The target was the replicative helicase inhibitor G39P N-terminal domain-containing protein.

Target sequence: MTEWIETSALVLAKCASNDPWFPNPSQAMVIAWAEIFSTSHLTREDLLAGVTRAYRTEDAGYRPLPASIVKHARAGYFESLADLPDERRESMEDAAHALMEIGIQPPDAHKYVRRIVLGRTPPFQLTTEQDTEFRDILAERQAIKSMPPKPLDVSRAFHRPTPSKASDAQP

Starting minibinder sequence: MSKKKAEAVVEKYRPILEEILDDDELEFMVEDYEDEEEGSEGSVDEFIMEILERFIQDDPELRRYVLRRIEKVEKAIQ

Folding the sequences together gives this model.
């Protein structure tokens, strides 16, 4: 609860920074917002970004409510994933495949990479041996991409077969 | 698919979804799900993959993993 009280205070301070008419929050208000944020499953960073999104996208006269901040924080999370440039998405896929090559199961590999791309703490830590192996595989994949073109070999299912990169048929 | 149907599918396949999504991601998807137009109800497989494609790229190995897990859930219910 203490962490959520501090988070609530930071969120409210950020609202006040965006709105010169925003009242100084009472202790009761800080506590009430903290209770709502404590059940949101959002990080402090998510909620603070939610404040920014709210004031960027809402009309004049907007007054933030804790539910509105939560909704904006969740929407911002989805947008961060949806708006990734193709180069970043390709890097994510390469990293996920490298993790799978060292024995990480597909769900865990994708979860790990997704957290890193969003700037979050990964859900698990690689051992020193895993980290070394992972980095070696990534370097090898990057070196292959930098090589002059040569006849294609069909090899692995790690290549993306569908979205905006559907023309890439490599494994 | 209506939000109520989507929530029921998520609850039924929650163990699979929790392997792939963080708890917060799953909660975000359910809380912000908007009803789709009538006649857009696809199979459970299509719905699950649509949810996942919002968070990850479509990956053949992940898709195969999910389909196997869905089959196991379907058999366990019988």
């Amino acid at each position: 609860m203490t962490e959520w009280i501090e988070t609530s205070a930071l969120v409210l301070a950020k609202c006040a920074s965006n709105d010169p008419w925003f009242p100084n929050p009472s202790q009761a208000m800080v506590i009430a917002w903290a209770e709502i944020f404590s059940t949101s499953h959002l990080t402090r960073e998510d909620l603070l970004a939610g404040v920014t999104r709210a004031y960027r996208t809402e009309d004049a006269g907007y007054r933030p409510l804790p539910a509105s901040i939560v909704k904006h924080a969740r929407a911002g999370y989805f947008e961060s994933l949806a708006d990734l440039p193709d180069e970043r998405r390709e890097s994510m896929e390469d990293a996920a495949h490298a993790l799978m090559e060292i024995g990480i199961q597909p769900p865990d590999a994708h979860k790990y990479v997704r957290r890193i791309v969003l700037g979050r703490t990964p859900p698990f830590q690689l051992t020193t041996e895993q980290d070394t192996e992972f980095r070696d595989i990534l370097a090898e994949r990057q070196a292959i991409k930098s090589m002059p073109p040569k006849p294609l070999d069909v090899s692995r299912a790690f290549h993306r077969p569908t979205p905006s990169k559907a023309s890439d048929a490599q494994p | 698919m209506s939000k109520k149907k989507a929530e029921a599918v998520v609850e039924k396949y929650r163990p699979i979804l929790e392997e792939i999504l963080d708890d917060d991601e799953l909660e975000f998807m359910v809380e912000d799900y908007e009803d789709e137009e009538e006649g857009s109800e696809g199979s459970v497989d299509e719905f699950i993959m649509e949810i996942l494609e919002r968070f990850i790229q479509d990956d053949p190995e992940l898709r195969r993993y999910v389909l196997r897990r869905i089959e196991k859930v379907e058999k366990a219910i019988q």

All structures and effects on binding were computed by a prediction model, not measured.

## Variant 1

Asp22→Leu/Arg54→Asp was applied to the starting binder. Asp22, in a loop, had packed against target Lys111 and formed a salt bridge with Arg115, while Arg54, in helix 3, had grazed target Leu81. The model predicted improved binding, and this variant became the baseline.

Leu22 lay against target Lys111, Arg115 and Pro123, and Asp54 made no lasting contact. Leucine may have suited the proline ring and the hydrocarbon stems of the basic residues, although either mutation could have contributed.

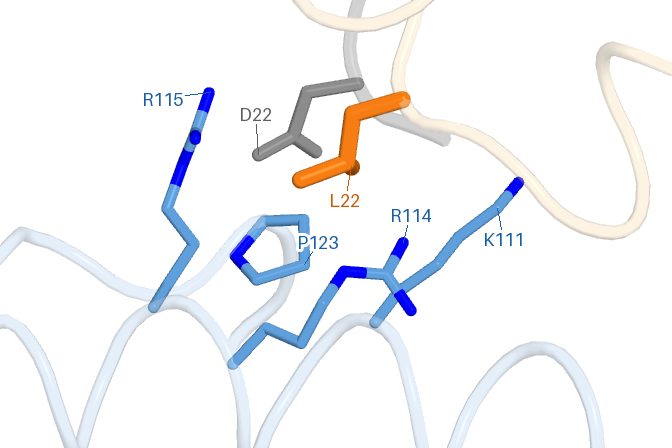
Asp22→Leu beside target Lys111, Arg114, Arg115 and Pro123, with the old side chain gray, the new one orange and target residues blue. Throughout, dashed lines are the polar contacts of just the one model drawn; some don't hold up in repeat predictions, and the text doesn't count them.

## Variant 2

Ile20→Val/Phe28→Trp altered helices 1 and 2. Ile20 had touched target Pro107 and hydrogen-bonded through its backbone to Arg114; Phe28 had rested against target His41, Leu42, Arg74, Tyr77 and Phe78. With these mutations, binding was predicted to be better, and both were carried forward.

Val20 kept only the backbone bond. Trp28 retained the packing and added a hydrogen bond to the backbone of target Ser40, plausibly a benefit of the indole NH that phenylalanine lacks. Binder Glu25 also reached target Phe78, and binder Glu31 paired with target Arg74.

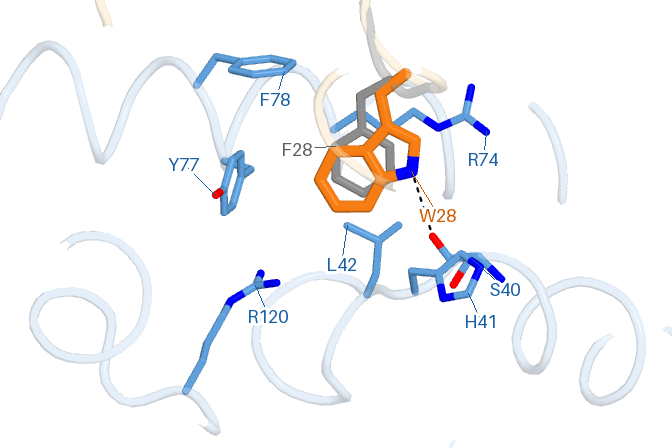
Phe28→Trp with target Ser40, His41, Leu42, Arg74, Tyr77 and Phe78.

## Variant 3

In Asp32→Tyr/Asp35→Glu, helix 2 residue Asp32 had packed against target Lys71 and formed a salt bridge with Arg74, whereas loop residue Asp35 had no steady partner. Predicted affinity diminished relative to the baseline, which was kept.

Neither new residue held a target contact, suggesting that a neutral ring could not replace the carboxylate at this basic patch.

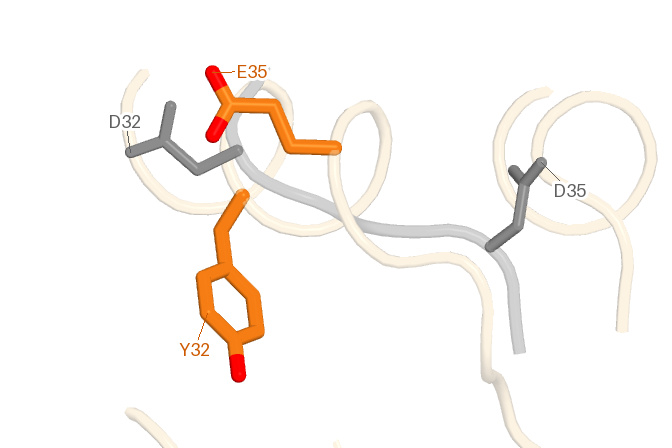
Asp32→Tyr/Asp35→Glu, with the old binder overlaid on the new pose and no target residue near enough to draw.

## Variant 4

Gln57→Lys/Leu62→Trp replaced a loop glutamine hydrogen-bonded to target Arg89 and a helix 4 leucine lying against target Pro106, Pro107 and His110. The variant's predicted affinity rose above the baseline, and it became the new baseline.

Trp62 covered the same target residues, its broad ring perhaps better matched to the proline and histidine rings. Lys57 put a like charge near Arg89, so its benefit was uncertain. Binder Glu19, Asp54 and Asp58 gained packing against target Pro107, Ala82 and Arg89, respectively, while binder Tyr65 left Pro107.

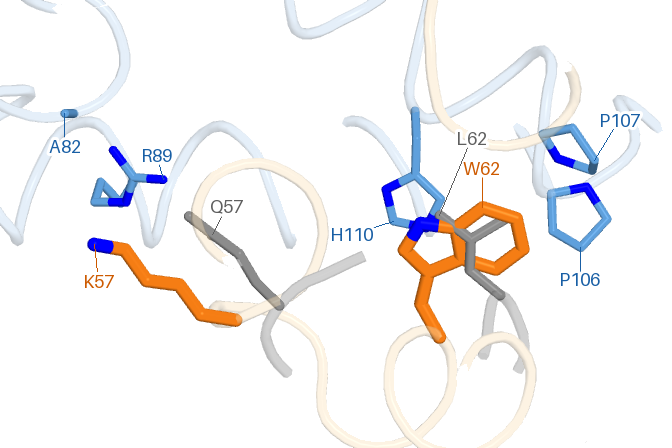
Gln57→Lys/Leu62→Trp with target Arg89, Pro106, Pro107 and His110.

## Variant 5

Asp58→Gly/Asp59→Phe changed the loop before helix 4. Asp58 had packed and paired with target Arg89; Asp59 had packed against and hydrogen-bonded to target His97 and His110, despite the nearby like charge of Glu93. The mutations were predicted to impair binding greatly and were dropped.

Gly58 offered Arg89 only a backbone hydrogen bond, and Phe59 lay against target Leu81, Met92 and Arg114. The new packing apparently could not compensate for the lost polar interactions.

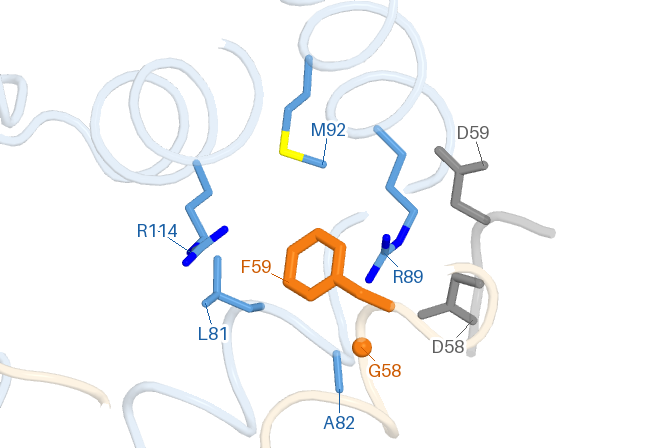
Asp58→Gly/Asp59→Phe with target Leu81, Arg89, Met92 and Arg114, the old binder overlaid on the new pose.

## Variant 6

Phe55→His/Asp59→Phe replaced the histidine-bonded aspartate together with Phe55, which had packed from helix 3 against target Phe78, Leu81 and Arg114. The model indicated strongly impaired binding, and the baseline stood.

His55 kept the same neighbors. Phe59 touched target Met92, Glu93 and His110 but made no hydrogen bonds. That loss was a likely cause, though the more polar ring at 55 may also have mattered.

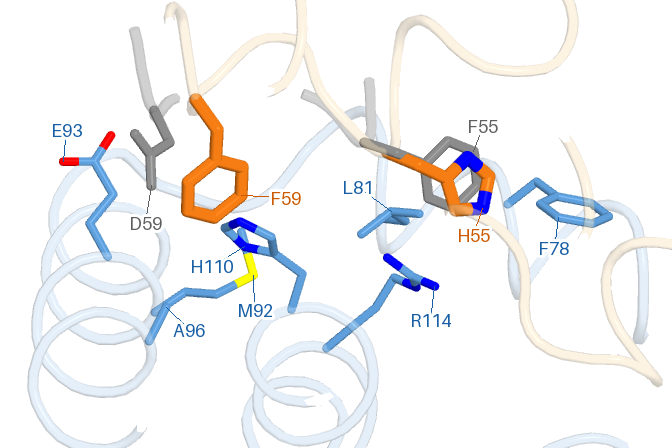
Phe55→His/Asp59→Phe with target Phe78, Leu81, Met92, Glu93, His110 and Arg114.

## Variant 7

Glu18→Phe/Leu22→Met changed a helix 1 residue whose backbone bonded to target Lys111, and the leucine lying against target Lys111, Arg115 and Pro123. With this pair, binding was expected to be poorer, so it was not kept.

Both new residues preserved those contacts, which left the decline unexplained.

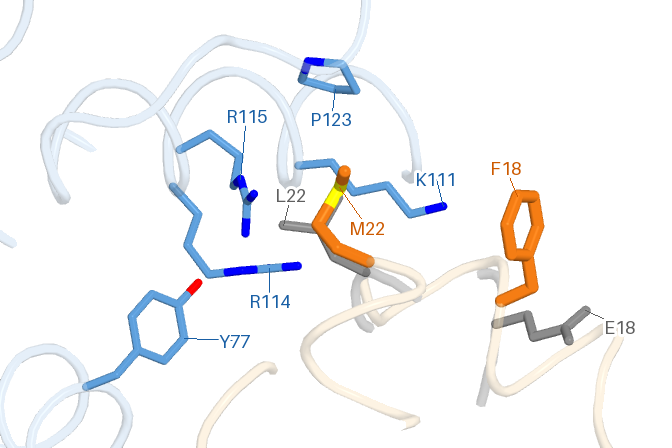
Glu18→Phe/Leu22→Met with target Lys111, Arg115 and Pro123.

## Variant 8

Leu22→Asp/Trp62→Phe restored the original residue opposite target Lys111, Arg115 and Pro123, and shrank the ring covering target Pro106, Pro107 and His110. Computed affinity fell relative to the baseline, which remained in place.

Asp22 regained the Arg115 salt bridge but lost Pro123, while Phe62 kept its neighbors. Binder Asp24 gained a hydrogen bond to target His41, but binder Trp28 lost its bond to target Ser40. Reduced nonpolar coverage at either mutated site may have been responsible.

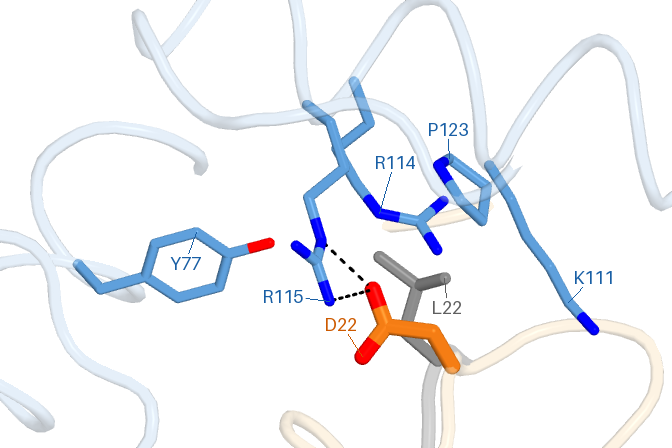
Leu22→Asp with target Lys111, Arg115 and Pro123.

## Variant 9

Leu21→Arg/Asp59→Ser combined two loop mutations. Leu21 had brushed target Lys111 and Arg114, and Asp59 had bonded to target His97 and His110. The variant's predicted affinity sank far below the baseline, and it was discarded.

Arg21 packed against target Pro107 and Lys111 and formed a salt bridge with Asp108, but binder residues 18 and 20 lost their backbone bonds to the target. Ser59 only grazed target Glu93 and His110. Both regions therefore lost hydrogen bonds, and either could have explained the drop.

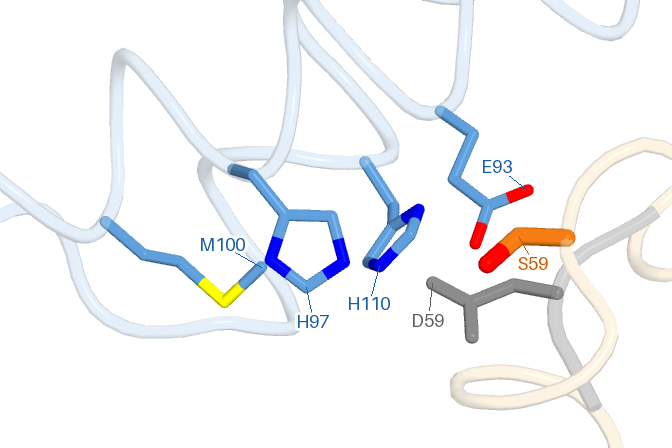
Asp59→Ser with target Glu93, His97 and His110.

## Variant 10

Glu27→Gln/Asp59→Asn converted two acids to amides. Glu27, in helix 2, had only skimmed target His41, whereas Asp59 had engaged target His97 and His110. The pair was predicted to weaken binding greatly and was not retained.

Gln27 had no steady contact, and Asn59 merely brushed His110. Because Glu27 was peripheral and asparagine is close to aspartate in size, the result suggested that the histidines needed the carboxylate itself.

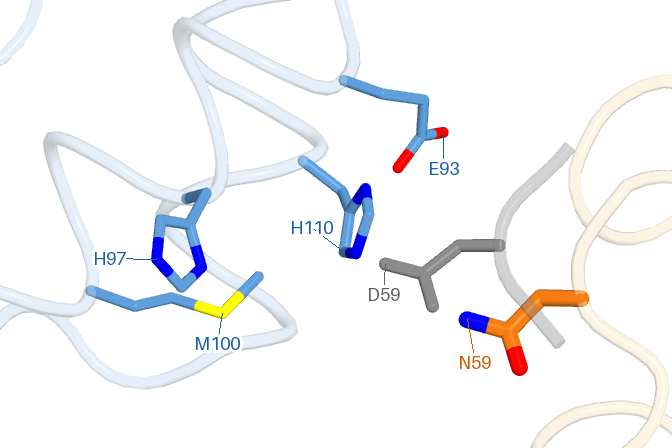
Asp59→Asn with target Glu93, His97 and His110.

## Variant 11

Phe55→Trp/Asp59→Asn enlarged the ring facing target Phe78, Leu81 and Arg114 and neutralized the partner of target His97 and His110. The model predicted severely impaired binding, leaving the baseline unchanged.

Trp55 kept the same neighbors, but Asn59 again hardly reached His110, and binder Asp58 lost its packing and salt bridge with target Arg89. The loosened loop probably contributed, obscuring the effect of tryptophan alone.

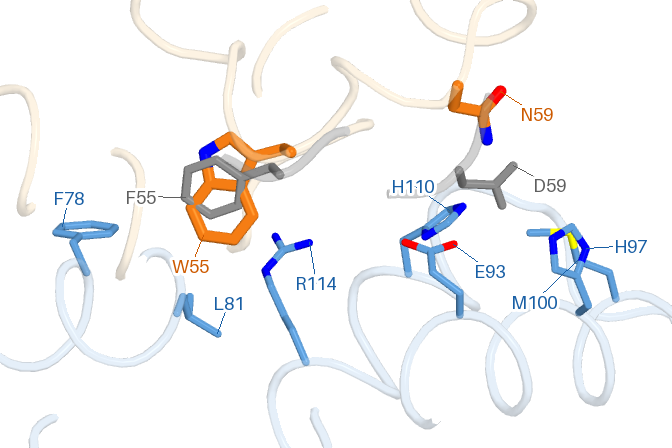
Phe55→Trp/Asp59→Asn with target Phe78, Leu81, His97, His110 and Arg114.

## Variant 12

Lys57→Tyr/Trp62→Ser removed the positive charge near target Arg89 and the ring over target Pro106, Pro107 and His110. With these mutations, binding was expected to be much poorer, and the baseline was kept.

Tyr57 found no steady partner. Ser62 hydrogen-bonded to His110 but lost the packing, and binder Asp59 no longer packed against target His97. Although binder Tyr65 returned to Pro107, serine was probably too small to cover this surface.

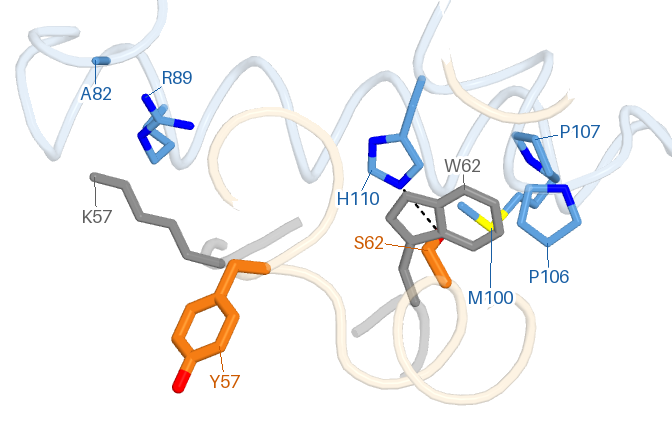
Lys57→Tyr/Trp62→Ser with target Arg89, Pro106, Pro107 and His110.

## Variant 13

In Glu18→His/Phe55→Leu, Glu18 had made a backbone bond to target Lys111, and Phe55 had contacted target Phe78, Leu81 and Arg114. Predicted affinity was greatly diminished, and neither mutation was kept.

The model could not place this binder reliably, so new contacts were unknown. Loss of aromatic packing at 55 was one possible cause.

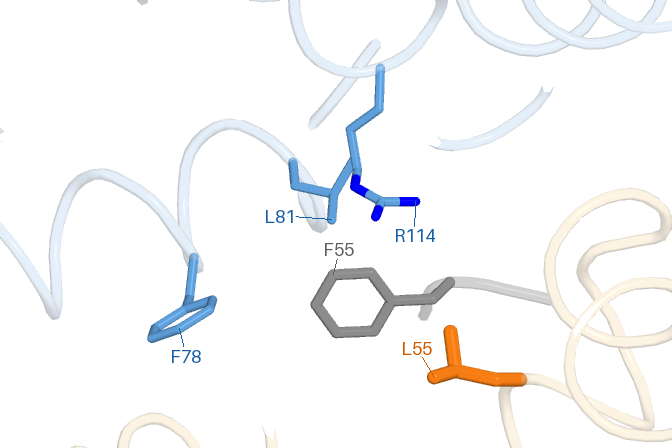
Phe55→Leu with target Phe78, Leu81 and Arg114, the variant overlaid on the earlier design's pose.

## Variant 14

Leu22→Asn/Phe55→Val replaced the nonpolar residues facing target Lys111, Arg115 and Pro123, and target Phe78, Leu81 and Arg114, respectively. The variant's computed affinity fell below the baseline, which was retained.

Asn22 touched only Lys111 and Val55 only Arg114. Binder Ile51 reached Phe78 as binder Met29 left it. Thinner packing at both mutated sites probably accounted for the decline.

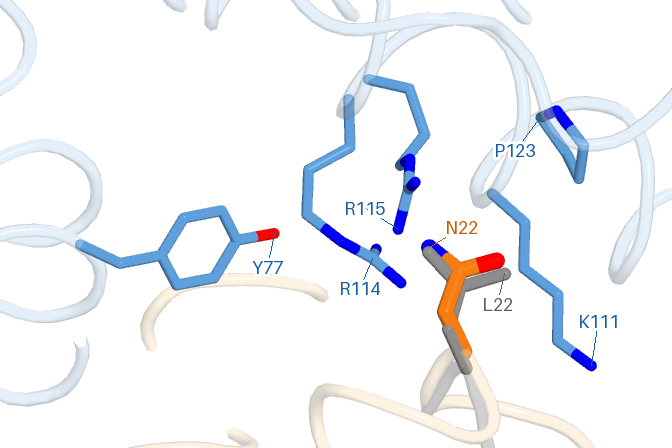
Leu22→Asn with target Lys111, Arg115 and Pro123.

## Variant 15

Glu18→Phe/Leu22→Glu changed the residue backbone-bonded to target Lys111 and the leucine against target Lys111, Arg115 and Pro123. The mutations were predicted to impair binding severely and were dropped.

No dependable binding arrangement emerged. Variant 7 differed only in having methionine at 22 and declined less, supporting a nonpolar residue there. Charge alone was an incomplete explanation, since designs with Asp22 had retained an interface.

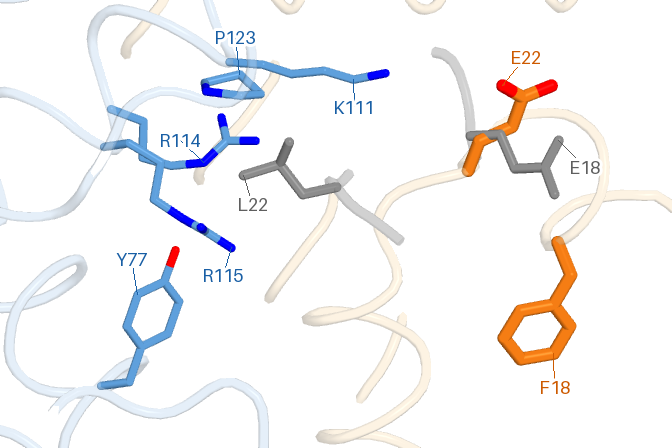
Glu18→Phe/Leu22→Glu with target Lys111, Arg115 and Pro123, the variant overlaid on the earlier design's pose.

## Variant 16

Asp24→Tyr/Asp58→Gly removed two salt-bridging residues: Asp24, in helix 2, had paired with target Arg115, and loop residue Asp58 with target Arg89. The model indicated greatly impaired binding, and the baseline stood.

The binder's placement was uncertain. Losing the acidic partners of these arginines was a plausible cause, as was the flexibility introduced by glycine.

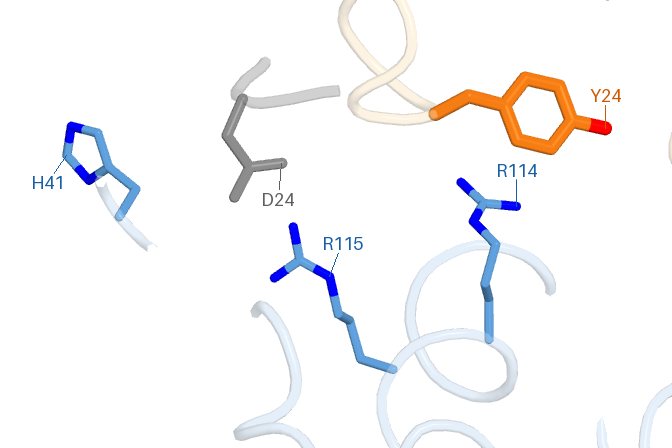
Asp24→Tyr with target His41, Arg114 and Arg115, the variant overlaid on the earlier design's pose.

## Variant 17

Glu25→Thr/Lys57→His changed the lysine near target Arg89 and a helix 2 glutamate that had hydrogen-bonded to target Tyr77, packed against Tyr77 and Phe78, and formed a salt bridge with Arg114. With this pair, binding was expected to be far poorer, and it was not kept.

The model settled on no reliable complex. Short, neutral threonine probably could not reproduce the glutamate's interactions, though His57 was not tested separately.

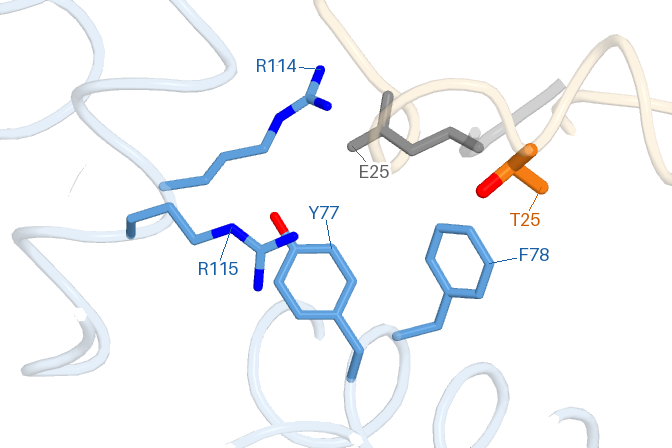
Glu25→Thr with target Tyr77, Phe78, Arg114 and Arg115.

## Final design and target preferences

Variant 4 was the best design, carrying Ile20→Val/Asp22→Leu/Phe28→Trp/Arg54→Asp/Gln57→Lys/Leu62→Trp. It was predicted to bind far better than the starting binder, with a confidently modelled interface.

Final sequence: MSKKKAEAVVEKYRPILEEVLLDDELEWMVEDYEDEEEGSEGSVDEFIMEILEDFIKDDPEWRRYVLRRIEKVEKAIQ

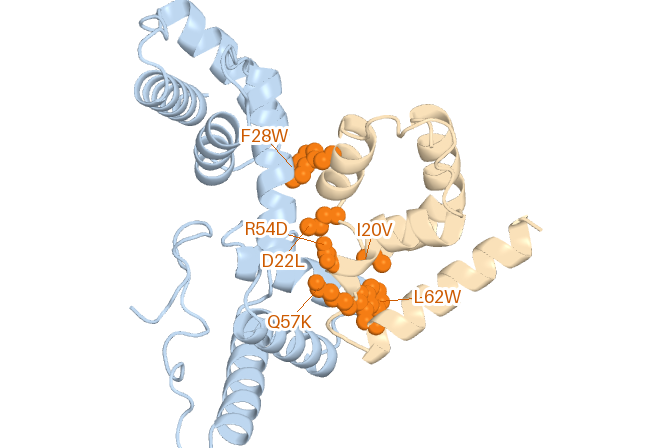
The final complex, with the target pale blue, the binder pale orange and side chains differing from the start as orange spheres.

Because mutations were made in pairs, individual contributions remained inferences. The predictions favored large aromatic residues at three binder positions: Trp28 near target Tyr77 and Phe78, with a hydrogen bond to Ser40; Phe55 against target Phe78, Leu81 and Arg114; and Trp62 over target Pro106, Pro107 and His110. Leucine was preferred at 22, beside target Pro123.

Around this packing, the predictions favored binder acids facing target arginines: Asp24 with Arg115, Glu25 with Arg114, Glu31 and Asp32 with Arg74, and Asp58 with Arg89. Backbone bonds from binder residues 18 and 20 to target Lys111 and Arg114 completed the interface. The most consistent preference was for binder Asp59 against target His97 and His110, as every variant replacing it had a large predicted loss. The predictions argued against neutralizing the paired acids, shrinking the rings at 55 or 62, or placing a polar residue at 22.